How does a small protein hold on to a row of helices whose greasy side chains are interleaved with charged ones? Burying hydrocarbon is generally favorable, while taking a charge out of water is costly unless it finds a partner. That is the problem posed by FlgN from Leptospira, here faced by a 63-residue minibinder with two helices.

Target sequence: MKQEEWLEQLTKLFQDEINLYSNVLELEIQKSTAIVQADGKSLESITKKTYELLVMASEIERVRMKSIEEVYRSKNFDFPETGAPTLSDFLNRLDRDSNYRLKEFGSSLKSILHRLKEKIKSNEKLILTRQEILSKTIEAMKEKAMESEINTYGSGKNPERKQTKRQSLMLNASA

Starting binder: MDKELIKEAAKIKFLLFVNQYLSAEIYALITGDPGKIEEVEKAGKEAKEYAKKYKEIVKKLDS

Predicted starting complex, target first:
Amino acid sequence: MKQEEWLEQLTKLFQDEINLYSNVLELEIQKSTAIVQADGKSLESITKKTYELLVMASEIERVRMKSIEEVYRSKNFDFPETGAPTLSDFLNRLDRDSNYRLKEFGSSLKSILHRLKEKIKSNEKLILTRQEILSKTIEAMKEKAMESEINTYGSGKNPERKQTKRQSLMLNASA
Amino acid sequence: MDKELIKEAAKIKFLLFVNQYLSAEIYALITGDPGKIEEVEKAGKEAKEYAKKYKEIVKKLDS
Repeated sequence: MKQEEWLEQLTKLFQDEINLYSNVLELEIQKSTAIVQADGKSLESITKKTYELLVMASEIERVRMKSIEEVYRSKNFDFPETGAPTLSDFLNRLDRDSNYRLKEFGSSLKSILHRLKEKIKSNEKLILTRQEILSKTIEAMKEKAMESEINTYGSGKNPERKQTKRQSLMLNASA
Repeated sequence: MDKELIKEAAKIKFLLFVNQYLSAEIYALITGDPGKIEEVEKAGKEAKEYAKKYKEIVKKLDS
């Protein structure tokens, strides 16, 4: 791959990746409103769009890493022991002009990921609160239904319990 | 620095997949649409698959 072509390709891939995560952040901002308003249709639409962007972001990242590896081979750089070069290792091996051109993308990517992380954490709290409210409402409706249908004595029991196993799906994200 | 960026990107994607799963459960409950069960299951599988990838990335970088 010619030098100009690889630099242009990586520039485009970084720009696309940063733009993609910016779009995800915008969707996460819209998601906050949908969660608060209990707007299931909007939340569904936003969630599906976010998933599509996640798939695209994963593909762009894969292509970017492959492109960096191709530059390593074409320039005869030594691969790190882990087998995959890091962005910092790659940038440090480039000539000064190429390093300067690409360095800002690393900073921009870090910045957008940080903003996104904070919004995702905020939205997680909103979602868990909404789930708690819905669980209590559903339990109350079940108790009324059992009372009216059985009128029973049916020892309808045990209204309280929905444990928050969903927190265990989140890896410990706080450092 | 760059190891931290790779781990952070992987963490963000994992958190998004979990958020997708939780969001799917909520909109399925709000809408009451039984057709959403497959979407919830798909989102759960994607979150589980990415959890494994995230753990592998962290393990490799922290070795």

Nobody has measured binding here; every structure and effect comes from a predictive model. All edits are to the binder, and each step is compared with the running best.

Q: Is the K11D, K55I variant predicted to bind worse than the starting design?

A: No, they're comparable. On the binder's first helix, Lys11 sits near the like-charged target Lys117, and Asp11 turns that into a salt bridge. Position 55, on the second helix, has no lasting contact either way. The pose shifts, with gains and losses elsewhere, and neither edit is kept.

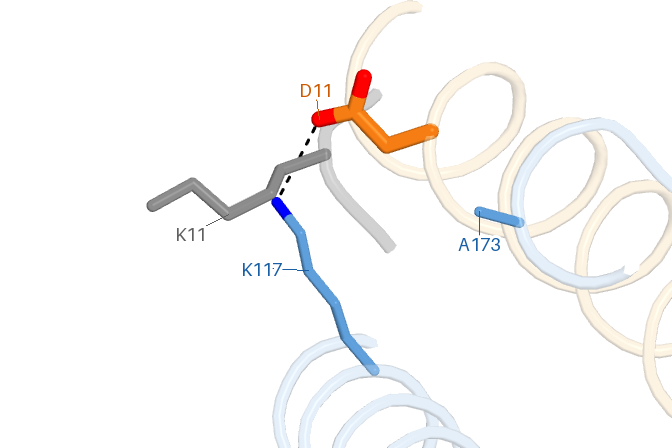
K11D near target Lys117, with the old side chain gray, the new one orange and target residues blue. Each close-up shows one of several predicted models, with close polar atoms joined by dashes; some don't hold up in repeat predictions, and the text doesn't count them.

Q: Any predicted binding penalty from E8G?

A: Yes, a large one. Binder Glu8, in the first helix, lies against target Lys117 and forms a salt bridge with it. Glycine removes that charge and tends to loosen helices; either could explain why the model can no longer place the binder reliably.

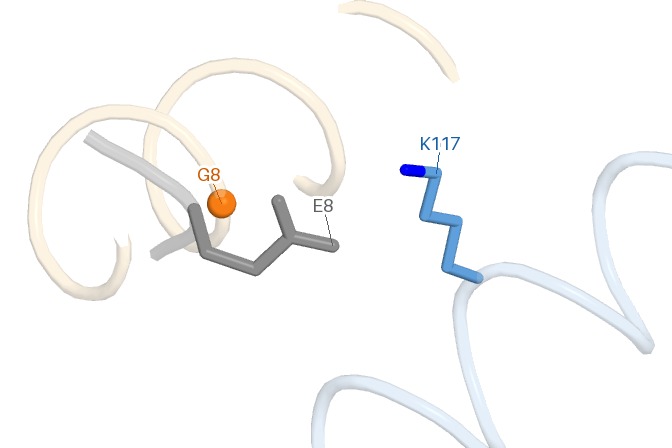
E8G beside target Lys117.

Q: Going by the prediction, would I regret ordering K13N?

A: Not really; binding is about unchanged. Binder Lys13, in the first helix, pairs with target Glu61. Asn13 instead touches target Leu134 and hydrogen-bonds to Ser135, but in a different pose, so this says little about the original site. We keep lysine.

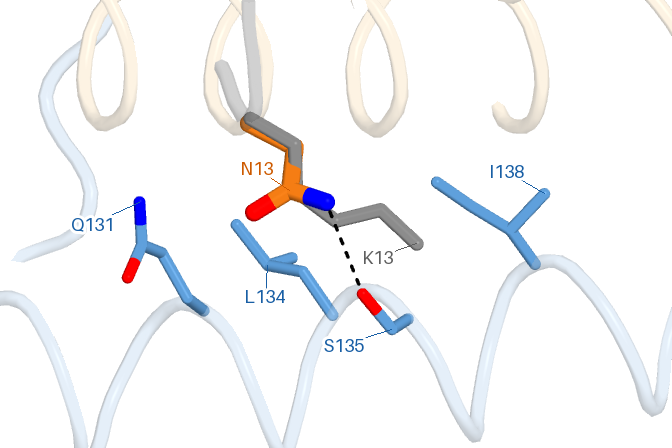
K13N near target Leu134 and Ser135, with the old binder laid onto the new pose.

Q: Would one expect E25F to bind less well?

A: Yes, weaker binding is expected. Binder Glu25, late in the first helix, hydrogen-bonds to target Gln131 and forms a salt bridge with Arg166. A phenyl ring can do neither, which may be why the variant's placement is uncertain.

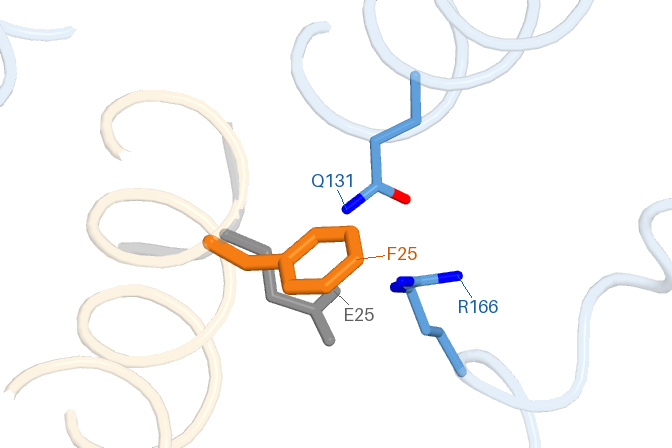
E25F near target Gln131 and Arg166, with the variant laid onto the earlier design's pose.

Q: Would K55R tighten or loosen the modelled grip?

A: Loosen it. Binder Lys55 has no persistent target contact and arginine preserves its charge, yet no dependable pose emerges. The contacts don't explain this one.

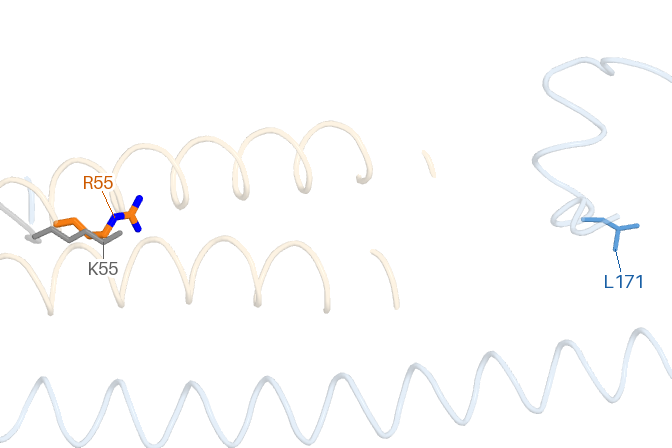
K55R with target Leu171.

Q: After F17W and I26Q together, does predicted binding go down?

A: Yes, sharply. In the binder's first helix, Phe17 rests on target Leu54, while Ile26 nestles among target Leu43, Ile127, Arg130, Gln131 and Leu134. Tryptophan adds bulk, and glutamine brings an amide into largely greasy surroundings. The pose becomes unreliable, and either edit could be responsible.

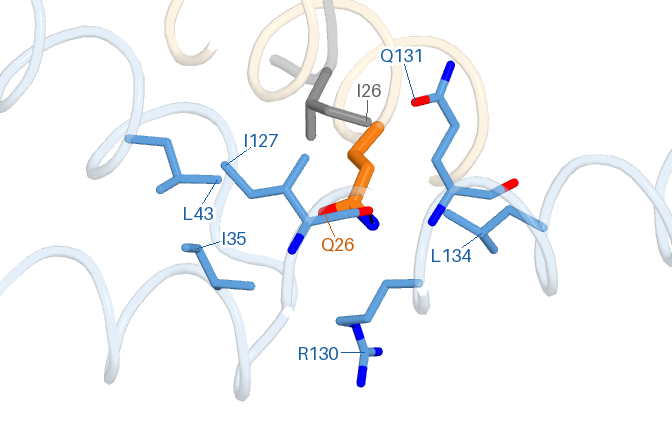
I26Q among target Leu43, Ile127, Arg130, Gln131 and Leu134.

Q: Is the Q20R, E39F variant predicted to be worse at binding?

A: Yes, worse. Binder Gln20, in the first helix, hydrogen-bonds to the backbone of target Thr47 and touches Thr50 and Tyr51. Binder Glu39, in the second, pairs with target Lys48, though it also neighbors the like-charged Glu44. Both polar arrangements are disturbed at once and the model settles on no pose, so we cannot apportion blame.

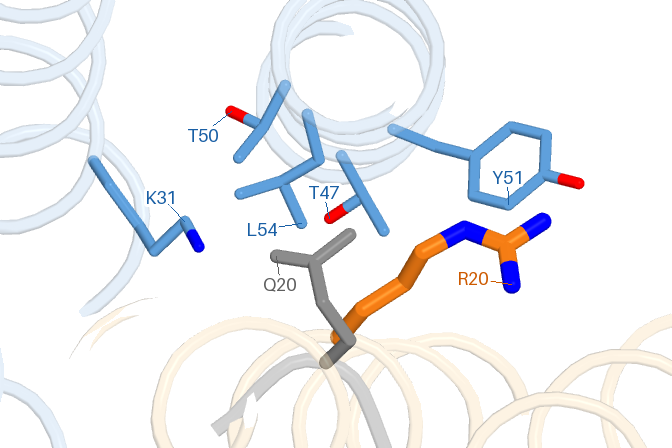
Q20R near target Thr47, Thr50 and Tyr51.

Q: Does E8N carry a computed binding penalty?

A: Yes, a heavy one, with no trustworthy pose. Asparagine is polar, but shorter than glutamate and uncharged. Like glycine, it cannot make the salt bridge to target Lys117, which suggests that this pairing matters, although both replacements are also poor helix formers.

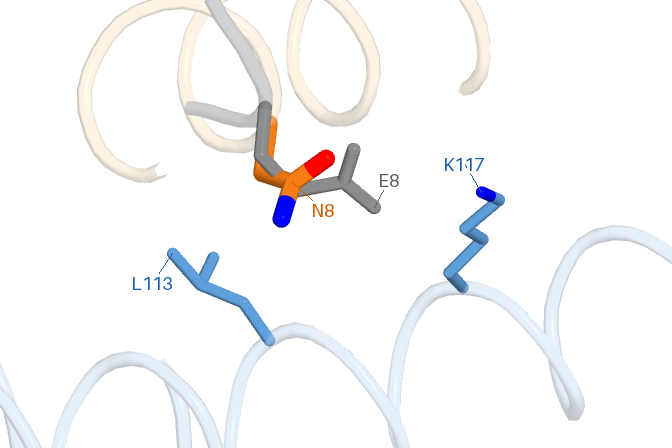
E8N near target Leu113 and Lys117.

Q: Is Y27I an order I'd regret, on predicted binding?

A: No, it improves binding greatly. Binder Tyr27, late in the first helix, spreads over target Gly40, Leu43, Glu44 and Thr47. Ile27 touches just Leu43 and Glu44, and some neighboring contacts disappear too. A compact aliphatic group may seat more easily here than a large ring, though the contacts alone don't explain the gain. This becomes the running best.

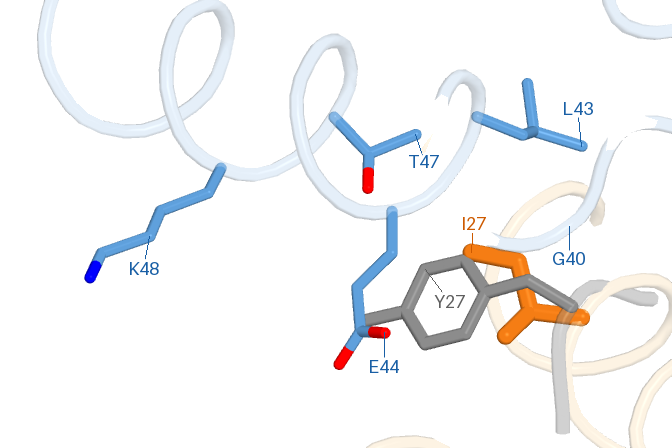
Y27I near target Gly40, Leu43, Glu44 and Thr47.

Q: Would one anticipate weaker binding from K13R?

A: No, better binding is predicted. Binder Arg13 retains lysine's salt bridge to target Glu61 and adds hydrogen bonds to target Tyr21 and Ser58. Its broad guanidinium group can serve several partners at once, which plausibly helps in this background. Binder Ile12 and Leu15 also gain contact with target Ile120. We carry K13R forward with Y27I.

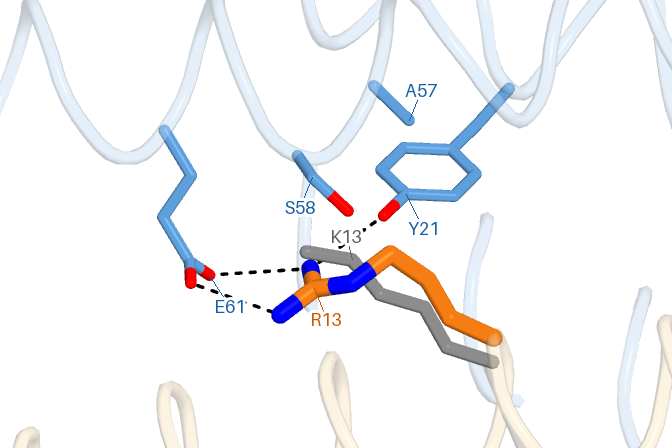
K13R near target Tyr21, Ser58 and Glu61.

Q: In the model, does A9L tighten or loosen the hold?

A: Neither, likely. Binder Ala9, in the first helix, only grazes target Tyr21, Glu61 and Leu113. Leucine reaches properly to Tyr21, Leu109 and Leu113, but binder Ile12 loses target Ile120 amid other rearrangements. The changes may cancel, and alanine stays.

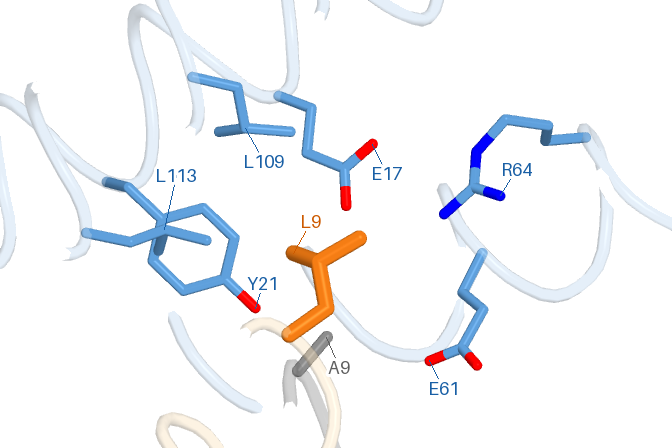
A9L near target Tyr21, Leu109 and Leu113.

Q: With L16Q, is binding predicted to fall?

A: Yes, a long way. Binder Leu16, midway along the first helix, fits among target Val24, Glu28, Leu54 and Ile120. Gln16 keeps only Leu54 of these and hydrogen-bonds to target Thr50, while binder Arg13 loses its bonds to target Tyr21 and Glu61. The new hydrogen bond seems poor compensation for the lost hydrophobic fit.

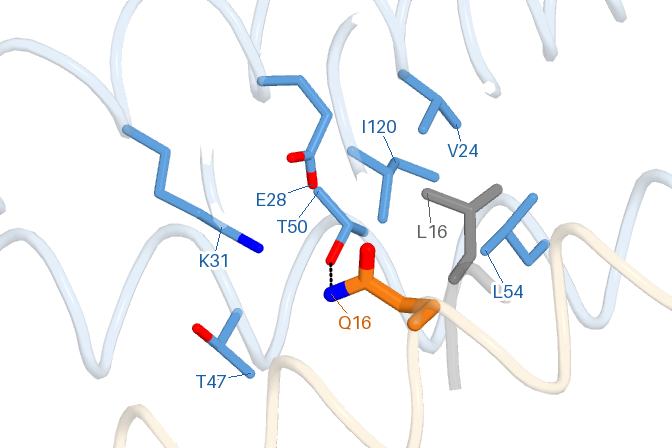
L16Q among target Val24, Glu28, Thr50, Leu54 and Ile120.

Q: Does the D2L, I26L variant bind worse in the model?

A: No, it's better. At the start of the binder's first helix, Asp2 hydrogen-bonds to the backbone of target Leu87 and Ser88. Leu2 moves to a greasy patch of target Phe14, Leu94 and Leu102, and its backbone hydrogen-bonds to Asp95. Binder Leu26 keeps isoleucine's contacts with target Ile127, Arg130 and Gln131, adding Ile35 and Leu43. Both edits plausibly bury more hydrocarbon, but they share the credit, and both join the running best.

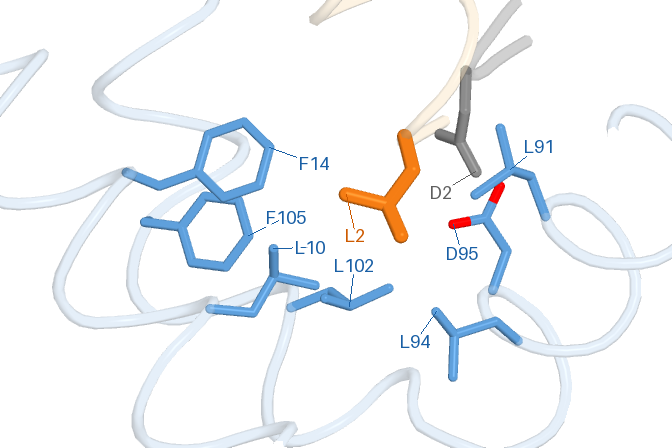
D2L near target Phe14, Leu94, Asp95 and Leu102.

Q: Any predicted penalty from going back with R13K?

A: None, and no bonus either. Binder Arg13 now bridges to target Glu17 and Glu61 and hydrogen-bonds to Tyr21, but sits near the like-charged Arg64. Lysine keeps Glu61, hydrogen-bonds to Ser58 and lies along Leu54 and Ala57. Arginine's earlier advantage apparently depends on the rest of the design. We leave it in place.

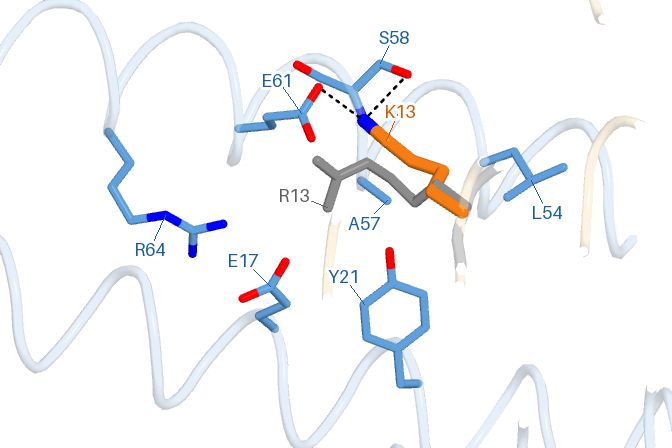
R13K near target Glu17, Tyr21, Ser58 and Glu61.

Q: Judging by computed binding, would I regret ordering L26Q with L61M?

A: Probably; binding gets worse. Binder Gln26 retains only target Ile127 from leucine's cluster. At the end of the second helix, binder Leu61 touches target Met65 and Leu87, whereas Met61 meets Gly83 and Ala84. The pose shifts, and binder Leu2 leaves target Phe14 and Leu94. Glutamine at 26 has again accompanied a loss, but has not been tested alone.

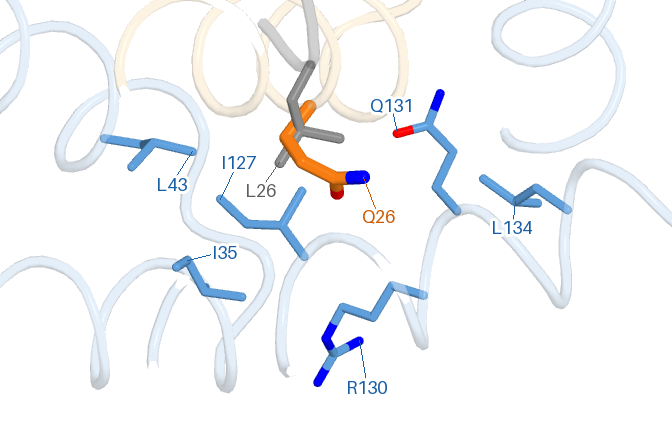
L26Q among target Ile35, Leu43, Ile127, Arg130 and Gln131.

Q: Should we expect L16I to bind less well?

A: Yes, weaker binding is expected. Binder Ile16 holds target Leu54 and Ile120 but lets go of Val24 and Glu28, and the binder's N-terminus loses its hydrogen bonds to target Asp95. Isoleucine is as greasy as leucine but branches nearer the backbone. Since glutamine loses Val24 and Glu28 too, leucine's shape seems to matter along with its hydrophobicity.

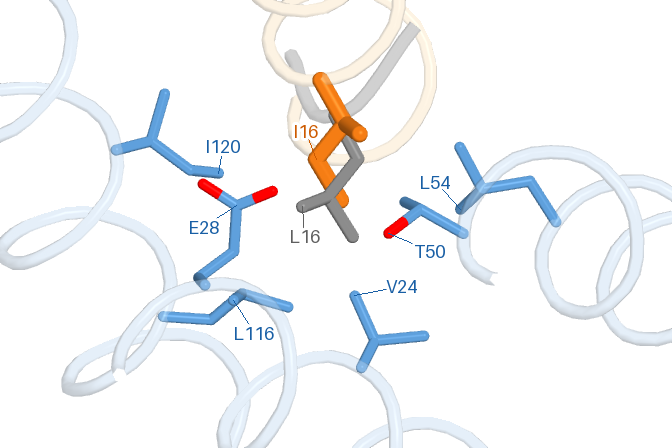
L16I among target Val24, Glu28, Leu54 and Ile120.

The overall best design carries D2L, K13R, I26L and Y27I. It is predicted to bind far better than the start, with a confidently modelled interface.

Final binder: MLKELIKEAAKIRFLLFVNQYLSAELIALITGDPGKIEEVEKAGKEAKEYAKKYKEIVKKLDS

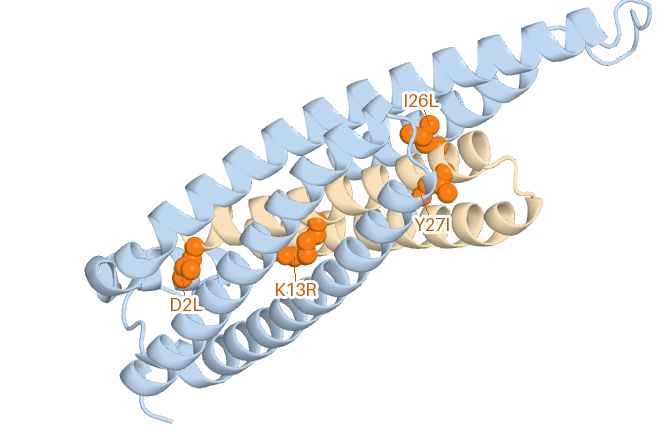
The whole final complex, with the target pale blue, the binder pale orange and side chains that differ from the start as orange spheres.

So what does this target want? The predictions favor a first helix that presents well-fitted aliphatic side chains along its length: leucine at binder position 16, against target Val24, Leu54 and Ile120, and isoleucine rather than tyrosine at 27, against Leu43 and Glu44. Leucines at 2 and 26 are favored as a pair, one by target Phe14 and the other by Ile35 and Ile127.

Among polar groups, they favor binder Glu8 opposite target Lys117 and Glu25 beside target Gln131. At 13, arginine or lysine can pair with target Glu61, with arginine ahead in only one background.

They disfavor glycine or asparagine at 8, glutamine or isoleucine at 16, phenylalanine at 25 and, for unclear reasons, arginine at 55. Glutamine at 26 is suspect, though only from combined edits. Extra contact alone, as with leucine at 9, need not improve predicted binding.